The target is an isochorismatase from Bacillaceae.

Target sequence: MLSDKKAVLFIDVFNTFDFPGGEKLLANTKEILPNWEKLRKKAKENDWPVIFVNDHYGIWQDNFKKIADYCRNEENQEIIDSMMPHEDDYFLLKPKHSAFFQTSLPSLLKELDCNHVIFAGVAGNICVVFSANDAHMREFKLDVPKNCVASNTKEQNEDALRVIETTLSANTDPI

Starting minibinder: GPTLEDFKAEFDRYMAGEDPEESLERMYDIIDQISEDEAIDMHLAAMKEGDDELALMVLQSIMYVLERKNN

In silico complex, binder last:
């Protein structure tokens, strides 16, 4: 039988936050940044693959440094610089909201023998819930720690986590 | 253009088992008639109303329409 090996997925953590409501998302993301750092440390301690799946911003060269440079500004640099992938981390580009849609993620998870995914990132009520739905439909075991996802508002985040926990059968316990 | 109320009417028919293949296709047609941004707004509106199964059906319809456009 397949192992219960976990993979940690960071969704859209390279983000401009330059859109209506983005300043609220930025603030909420800063609050959870220490939890993302804790999750990465936990992943290293447990030898769990860490996979970044990010919007391309028109930069398809599969170069996270170029995307990080495009996203970085005075307001978000703490997040961008903290979340630079390590040498052993994976970085994938996504064309749409779901991390599974027309990406290498399904093939990579199979190659890594991972059947349990831990979601972190933004926005909880858009890219994270879309990705969690695809993972659920593909029969992955799901963790979506509530202190590792953010949305423009706390209420929107709570709504997303409710759907994720109750309808997608995810474990939303904080890390 | 079609609205969340239009989508919900088809969703209710689908959930009731009234011609489910036709109701499902009409939900897909509604999503196909609007922009991606409008479809995301529809999903967010359903989630805000607390209708979790409706919100998921909107989400799943968005992904299905995207997939068939790319096939």
């Amino acid at each position: 039988m397949l192992s219960d090996k976990k993979a940690v997925l960071f969704i859209d953590v390279f983000n401009t936050f330059d859109f209506p409501g983005g300043e609220k998302l930025l603030a909420n993301t800063k609050e959870i940044l220490p939890n993302w750092e804790k999750l990465r440390k936990k992943a290293k301690e447990n030898d769990w693959p860490v996979i970044f799946v990010n919007d391309h911003y028109g930069i398809w060269q599969d170069n996270f440094k170029k995307i990080a440079d495009y996203c970085r500004n005075e307001e978000n640099q703490e997040i961008i610089d903290s979340m630079m992938p390590h040498e052993d981390d994976y970085f994938l580009l996504k064309p749409k909201h779901s991390a599974f849609f027309q990406t290498s993620l399904p093939s990579l998870l199979k190659e890594l023998d991972c059947n349990h995914v831990i979601f972190a990132g933004v926005a909880g009520n858009i890219c994270v819930v879309f990705s969690a739905n695809d993972a659920h439909m593909r029969e992955f075991k799901l963790d979506v720690p509530k202190n590792c996802v953010a949305s423009n508002t706390k209420e929107q985040n709570e709504d997303a986590l409710r759907v994720i926990e109750t309808t997608l059968s995810a474990n939303t316990d904080p890390i | 253009g079609p609205t969340l109320e239009d989508f919900k009417a088809e969703f209710d028919r689908y959930m009731a088992g009234e011609d489910p293949e036709e109701s499902l296709e009409r939900m897909y047609d509604i999503i196909d008639q609007i922009s991606e941004d409008e479809a995301i707004d529809m999903h967010l509106a359903a989630m805000k109303e607390g209708d979790d199964e409706l919100a998921l059906m909107v989400l799943q319809s968005i992904m299905y329409v995207l997939e068939r456009k790319n096939n």

Every structure and outcome here is a computational prediction, and none is a lab measurement.

For the L59M mutant, we'd expect stronger binding than the starting design's. Position 59, in the binder's helix 4, rests against target V129, F130 and N133 with either side chain. Flexible methionine may fit this largely nonpolar patch a little differently, but the contacts don't explain the gain: binder L56 even loses target L168, and binder L66 loses target K96. This mutant becomes the current lead.

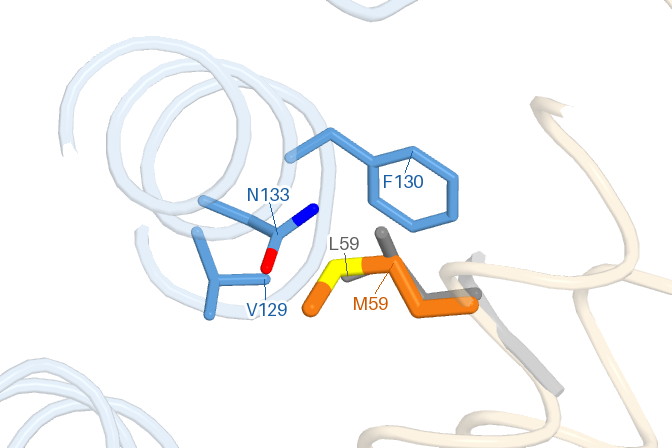
L59M beside target V129, F130 and N133, with the old side chain in gray, the new one in orange and target residues in blue. Throughout, dashed lines are the polar contacts of just the one model drawn; the text counts only contacts that most of the models share.

With E53K, the prediction is improved binding. The helix 4 glutamate has no lasting target contact, and the lysine only grazes target T167, while binder L66 regains target K96. Removing a negative charge might suit a target face bearing several acidic residues, though no direct pairing shows this. The current lead now carries L59M and E53K.

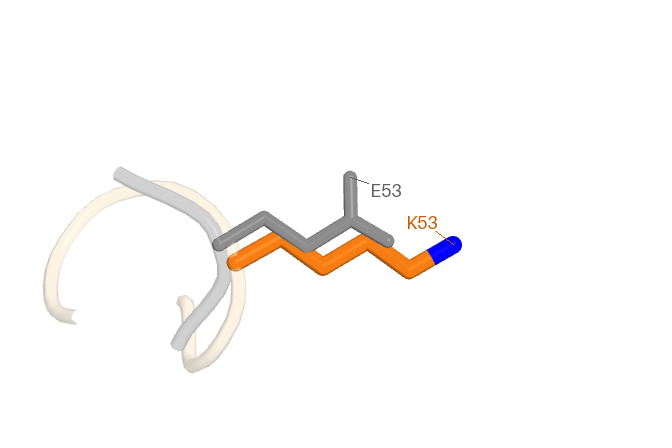
E53K, with no target residue near enough to draw.

The M59L mutant is predicted to bind about as tightly as the current lead. Leucine meets the same target V129, F130 and N133, and binder L56 recovers target L168. With K53 present, methionine's earlier advantage isn't apparent. The lead keeps M59.

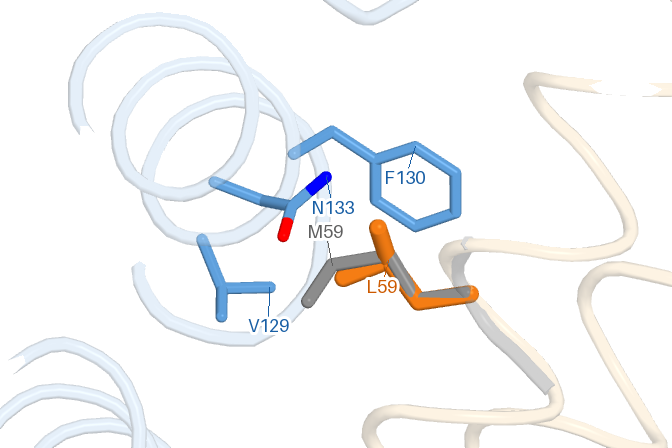
M59L beside target V129, F130 and N133.

Under E36Q, K53D and E67K together, modelled binding is much worse, and the binder sits in a different pose. In helix 3, position 36 trades its salt bridge with target K96 for a glancing touch on target T167. D53 makes no stable contact, and position 67 in helix 4 leaves target F101 to form salt bridges with target E155 and D159. Changing several charges plausibly favors another placement, but no single edit can be blamed. None is kept.

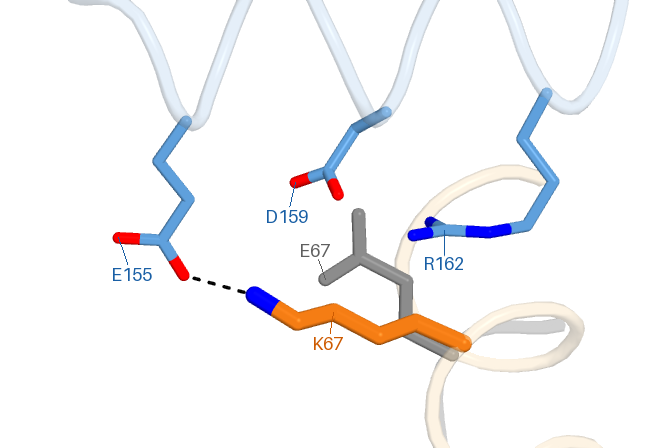
E67K with target E155, D159 and R162, the old binder overlaid on the new pose.

For I40L, we'd expect binding on par with the current lead's. This helix 3 side chain shifts from target H97 and F130 to target I126. The isomers are equally large and similarly greasy, so one nonpolar contact probably substitutes for another. I40 stays.

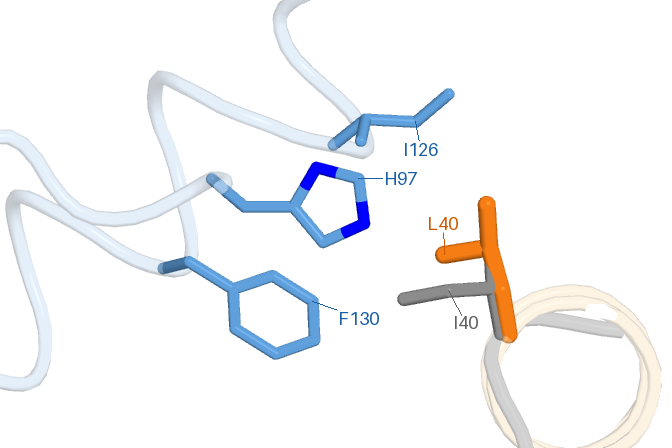
I40L with target H97, I126 and F130.

The prediction for K48D is severely impaired binding. The helix 3 lysine only brushes target D159, but aspartate puts a like charge beside it, and repulsion is the likely cost. Binder M47 also loses its backbone hydrogen bond to target R162, and binder D52 its hydrogen bond to target T166. A new contact between binder L44 and target I126 doesn't appear to compensate, and the edit is dropped.

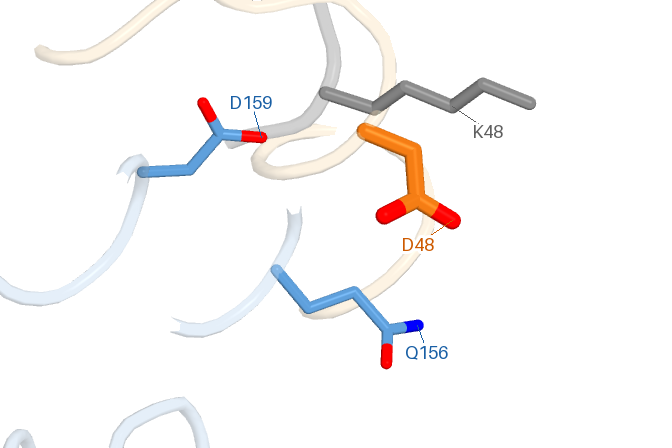
K48D near target Q156 and D159.

The mutant combining M59V, Q60Y and M63Y is predicted to bind far less tightly than the current lead. All three edits lie in helix 4. The shorter V59 retains only target F130, Y60 exchanges a hydrogen bond to target N133 for packing against target M137, and Y63 keeps target F101 but swaps F130 for S98. Binder L56 gains contacts, while binder D52 loses its packing on target R162 and its bond to T166. The fit around target F130 probably suffers, though the edits can't be separated. The lead is unchanged.

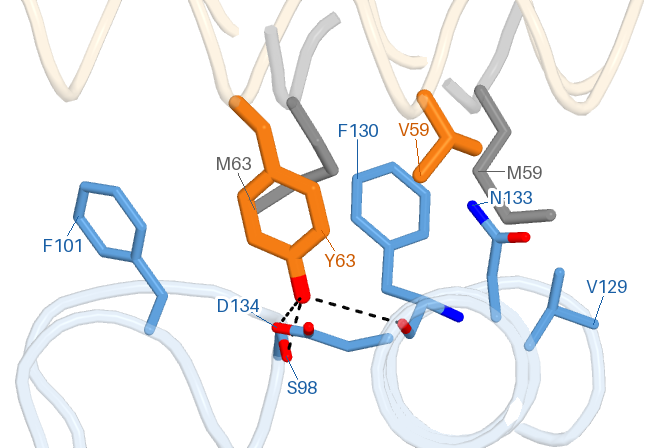
M63Y and M59V with target S98, F101, V129, F130, N133 and D134.

Under H43F, E67K and N70H, computed binding is better. In helix 3, F43 gives up histidine's hydrogen bond to the backbone of target N125 and lies against target V129 as well as F130, a natural setting for a nonpolar ring. K67 keeps the contact with target F101 while removing a negative charge close to target D134. H70 touches target F101, as the asparagine does. Better packing and less repulsion are both plausible, but neither is isolated. All three edits join the current lead.

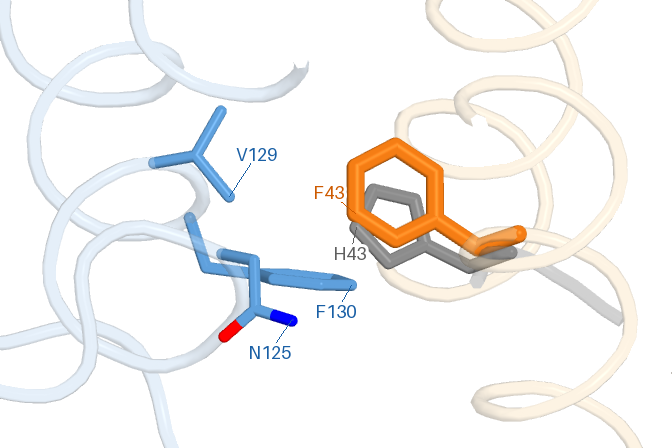
H43F with target N125, V129 and F130.

For E36F, we'd expect much weaker binding than the current lead's. The ring settles against target H97 but cannot replace the salt bridge to target K96. Since the mutant containing E36Q also loses that bridge and fares badly, the charge pair looks important. E36 stays.

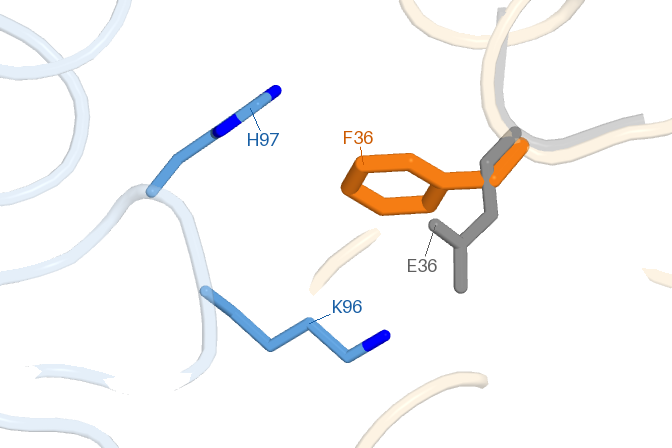
E36F with target K96 and H97.

Modelling M59N gives sharply impaired binding, with no reliable pose to inspect. A short polar amide is presumably a poor replacement for methionine against target V129 and F130, even with target N133 alongside. The edit is discarded.

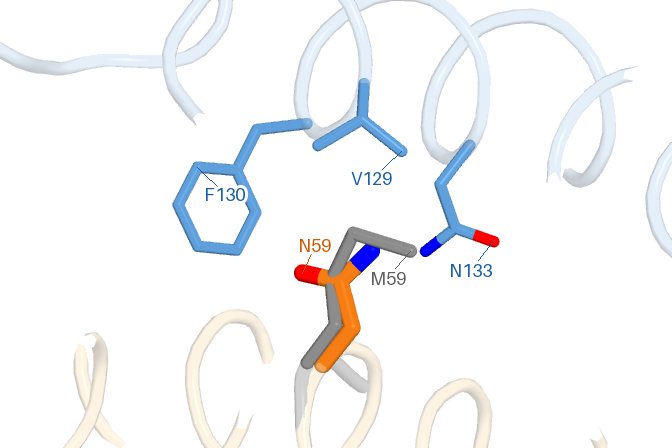
M59N with target V129, F130 and N133.

I40L, now on the lead containing F43, is predicted to bind about as tightly as that lead. Leucine again exchanges target H97 for I126, this time keeping F130. The site seems to accept either isomer, and I40 remains.

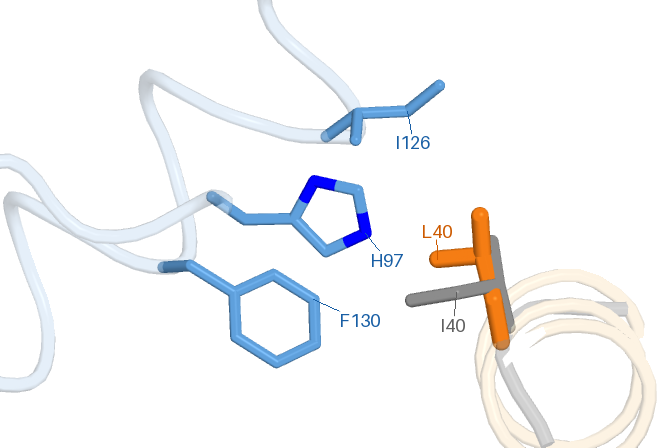
I40L in the updated binder, with target H97, I126 and F130.

Under L66Y, predicted binding is worse. Late in helix 4, leucine touches both target K96 and F101, whereas tyrosine reaches only F101. The L59M mutant improves despite losing the same K96 contact, so the larger ring's shape or polar tip may matter too. L66 is retained.

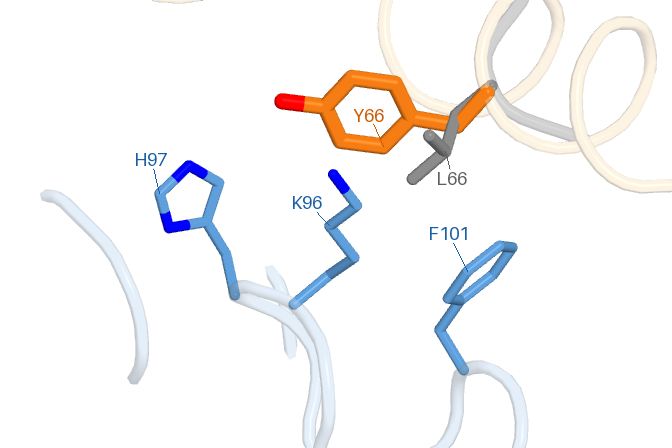
L66Y with target K96, H97 and F101.

For M59L on the present background, we'd expect binding to match the current lead's. Target V129, F130 and N133 stay in contact, and binder L56 again picks up target L168. Methionine and leucine look interchangeable here, and M59 stays.

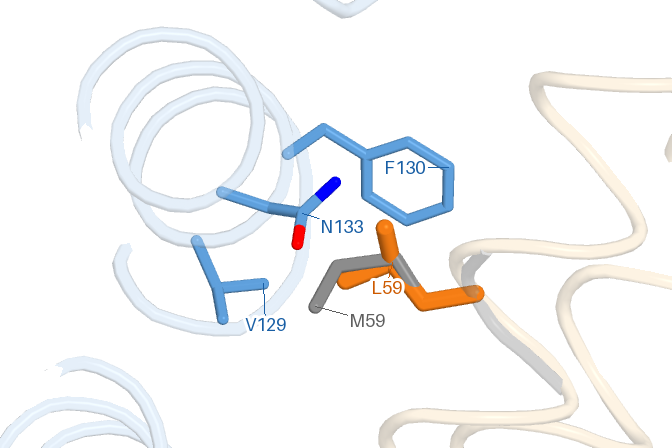
M59L in the updated binder, with target V129, F130 and N133.

The prediction for A55L, L56R and L66R together is greatly impaired binding, and no pose can be trusted. In the lead's helix 4, A55 skims target V163, L56 rests on target T167, and L66 meets target K96 and F101. Added bulk at 55, charges replacing both leucines, or repulsion from target K96 could each contribute. None is carried forward.

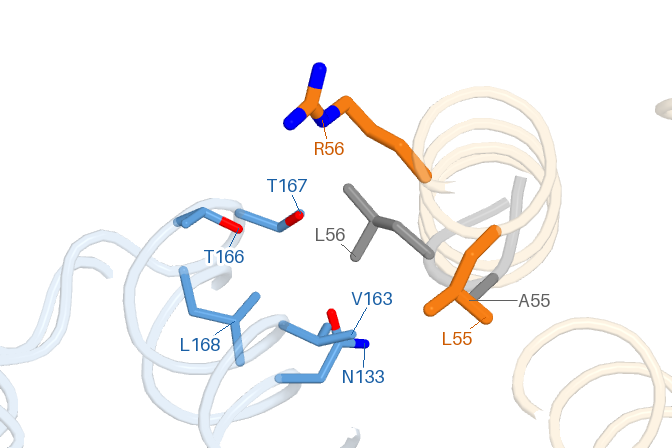
L56R and A55L with target N133, V163, T166, T167 and L168.

The K48V mutant is predicted to bind less tightly than the current lead. Valine, like lysine, makes only marginal contact with target D159, so packing doesn't explain the drop. Charge would fit the pattern: positive does best, neutral worse and negative far worse. K48 stays.

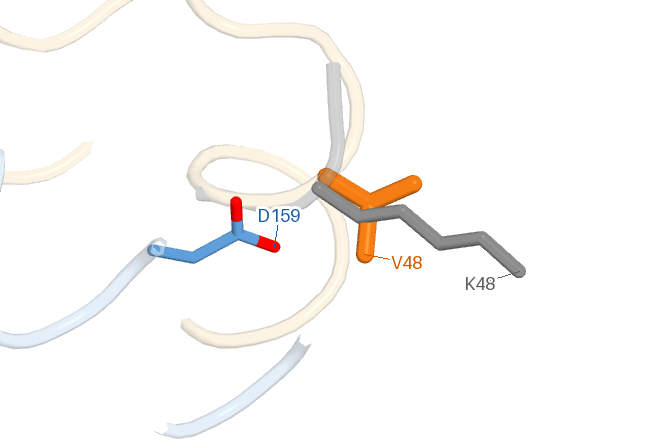
K48V beside target D159.

Under I40L, L66S and H70R, modelled binding is far worse. L40 again trades target H97 for I126 and keeps F130. S66 loses target K96 and hardly reaches F101, R70 leaves target F101 and only brushes Q102, and binder M63 loses F101 too. Because I40L alone is neutral, uncovering target F101 is the likelier cause, though 66 and 70 can't be told apart. The lead stands.

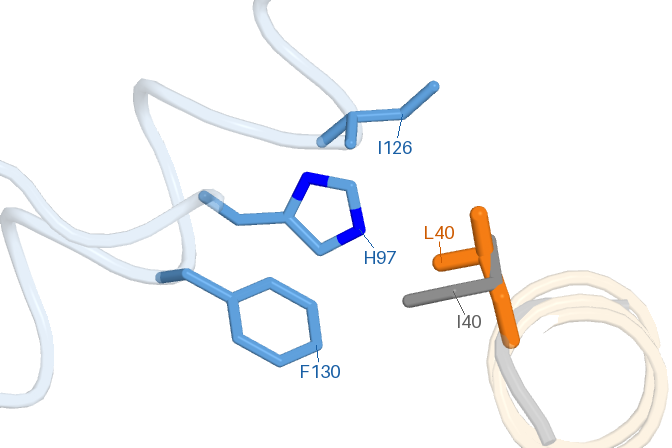
I40L with target H97, I126 and F130.

For Q60W, L66A and H70M together, we'd expect weaker binding than the current lead's. W60 forfeits the hydrogen bond to target N133 and finds no steady partner. A66 keeps target F101 but not K96, and M70 touches target F101 and Q102. Binder L56 gains target V163, while binder D52 loses its packing on target R162 and its bond to T166. The lost hydrogen bonds and smaller side chain at 66 may all contribute. These edits are not kept.

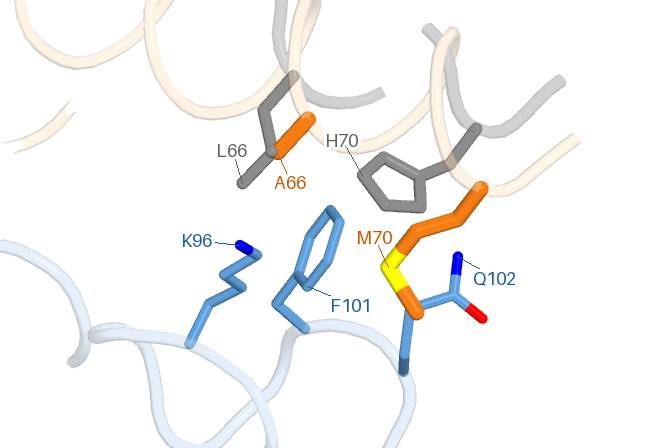
H70M and L66A with target K96, F101 and Q102.

The best design overall carries H43F, E53K, L59M, E67K and N70H. It is predicted to bind far better than the start, with a confidently modelled interface.

Final sequence: GPTLEDFKAEFDRYMAGEDPEESLERMYDIIDQISEDEAIDMFLAAMKEGDDKLALMVMQSIMYVLKRKHN

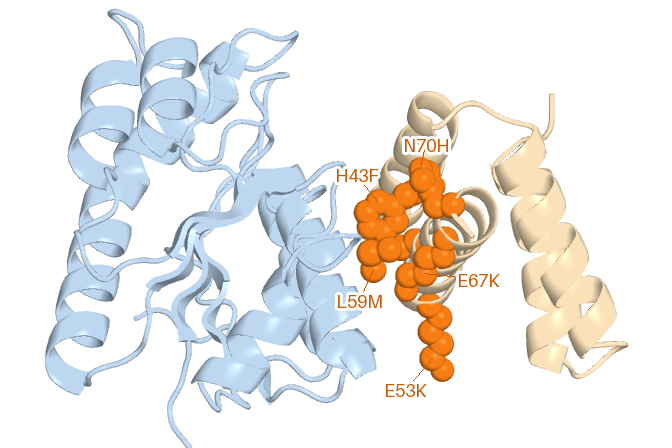
The final complex, with the target in pale blue, the binder in pale orange and side chains that differ from the start as orange spheres.

For this target, the predictions favor nonpolar cover over target V129 and F130, supplied by binder I40, F43, M59, I62 and M63. Position 40 accepts isoleucine or leucine, and 59 accepts methionine or leucine but not asparagine. Target F101 is covered by binder M63, L66, K67 and H70, with leucine the preferred residue among those tried at 66. F43, K67 and H70 are supported only as a group.

Around that core, the predictions favor complementary charges: binder E36 against target K96, and binder K48 near target D159. Lysine also beats glutamate at binder position 53, for less clear reasons. The best design retains binder D52's salt bridge to target R162 and hydrogen bond to T166, and binder Q60's hydrogen bond to target N133. Binder L44, M47 and L56 add packing around target N125, V163 and T167, though none of these five positions is tested alone.

The changes to avoid, going by the predictions, are removing the acid at binder position 36, placing an acid beside target D159, putting a short polar residue at 59, and thinning the cover over target F101.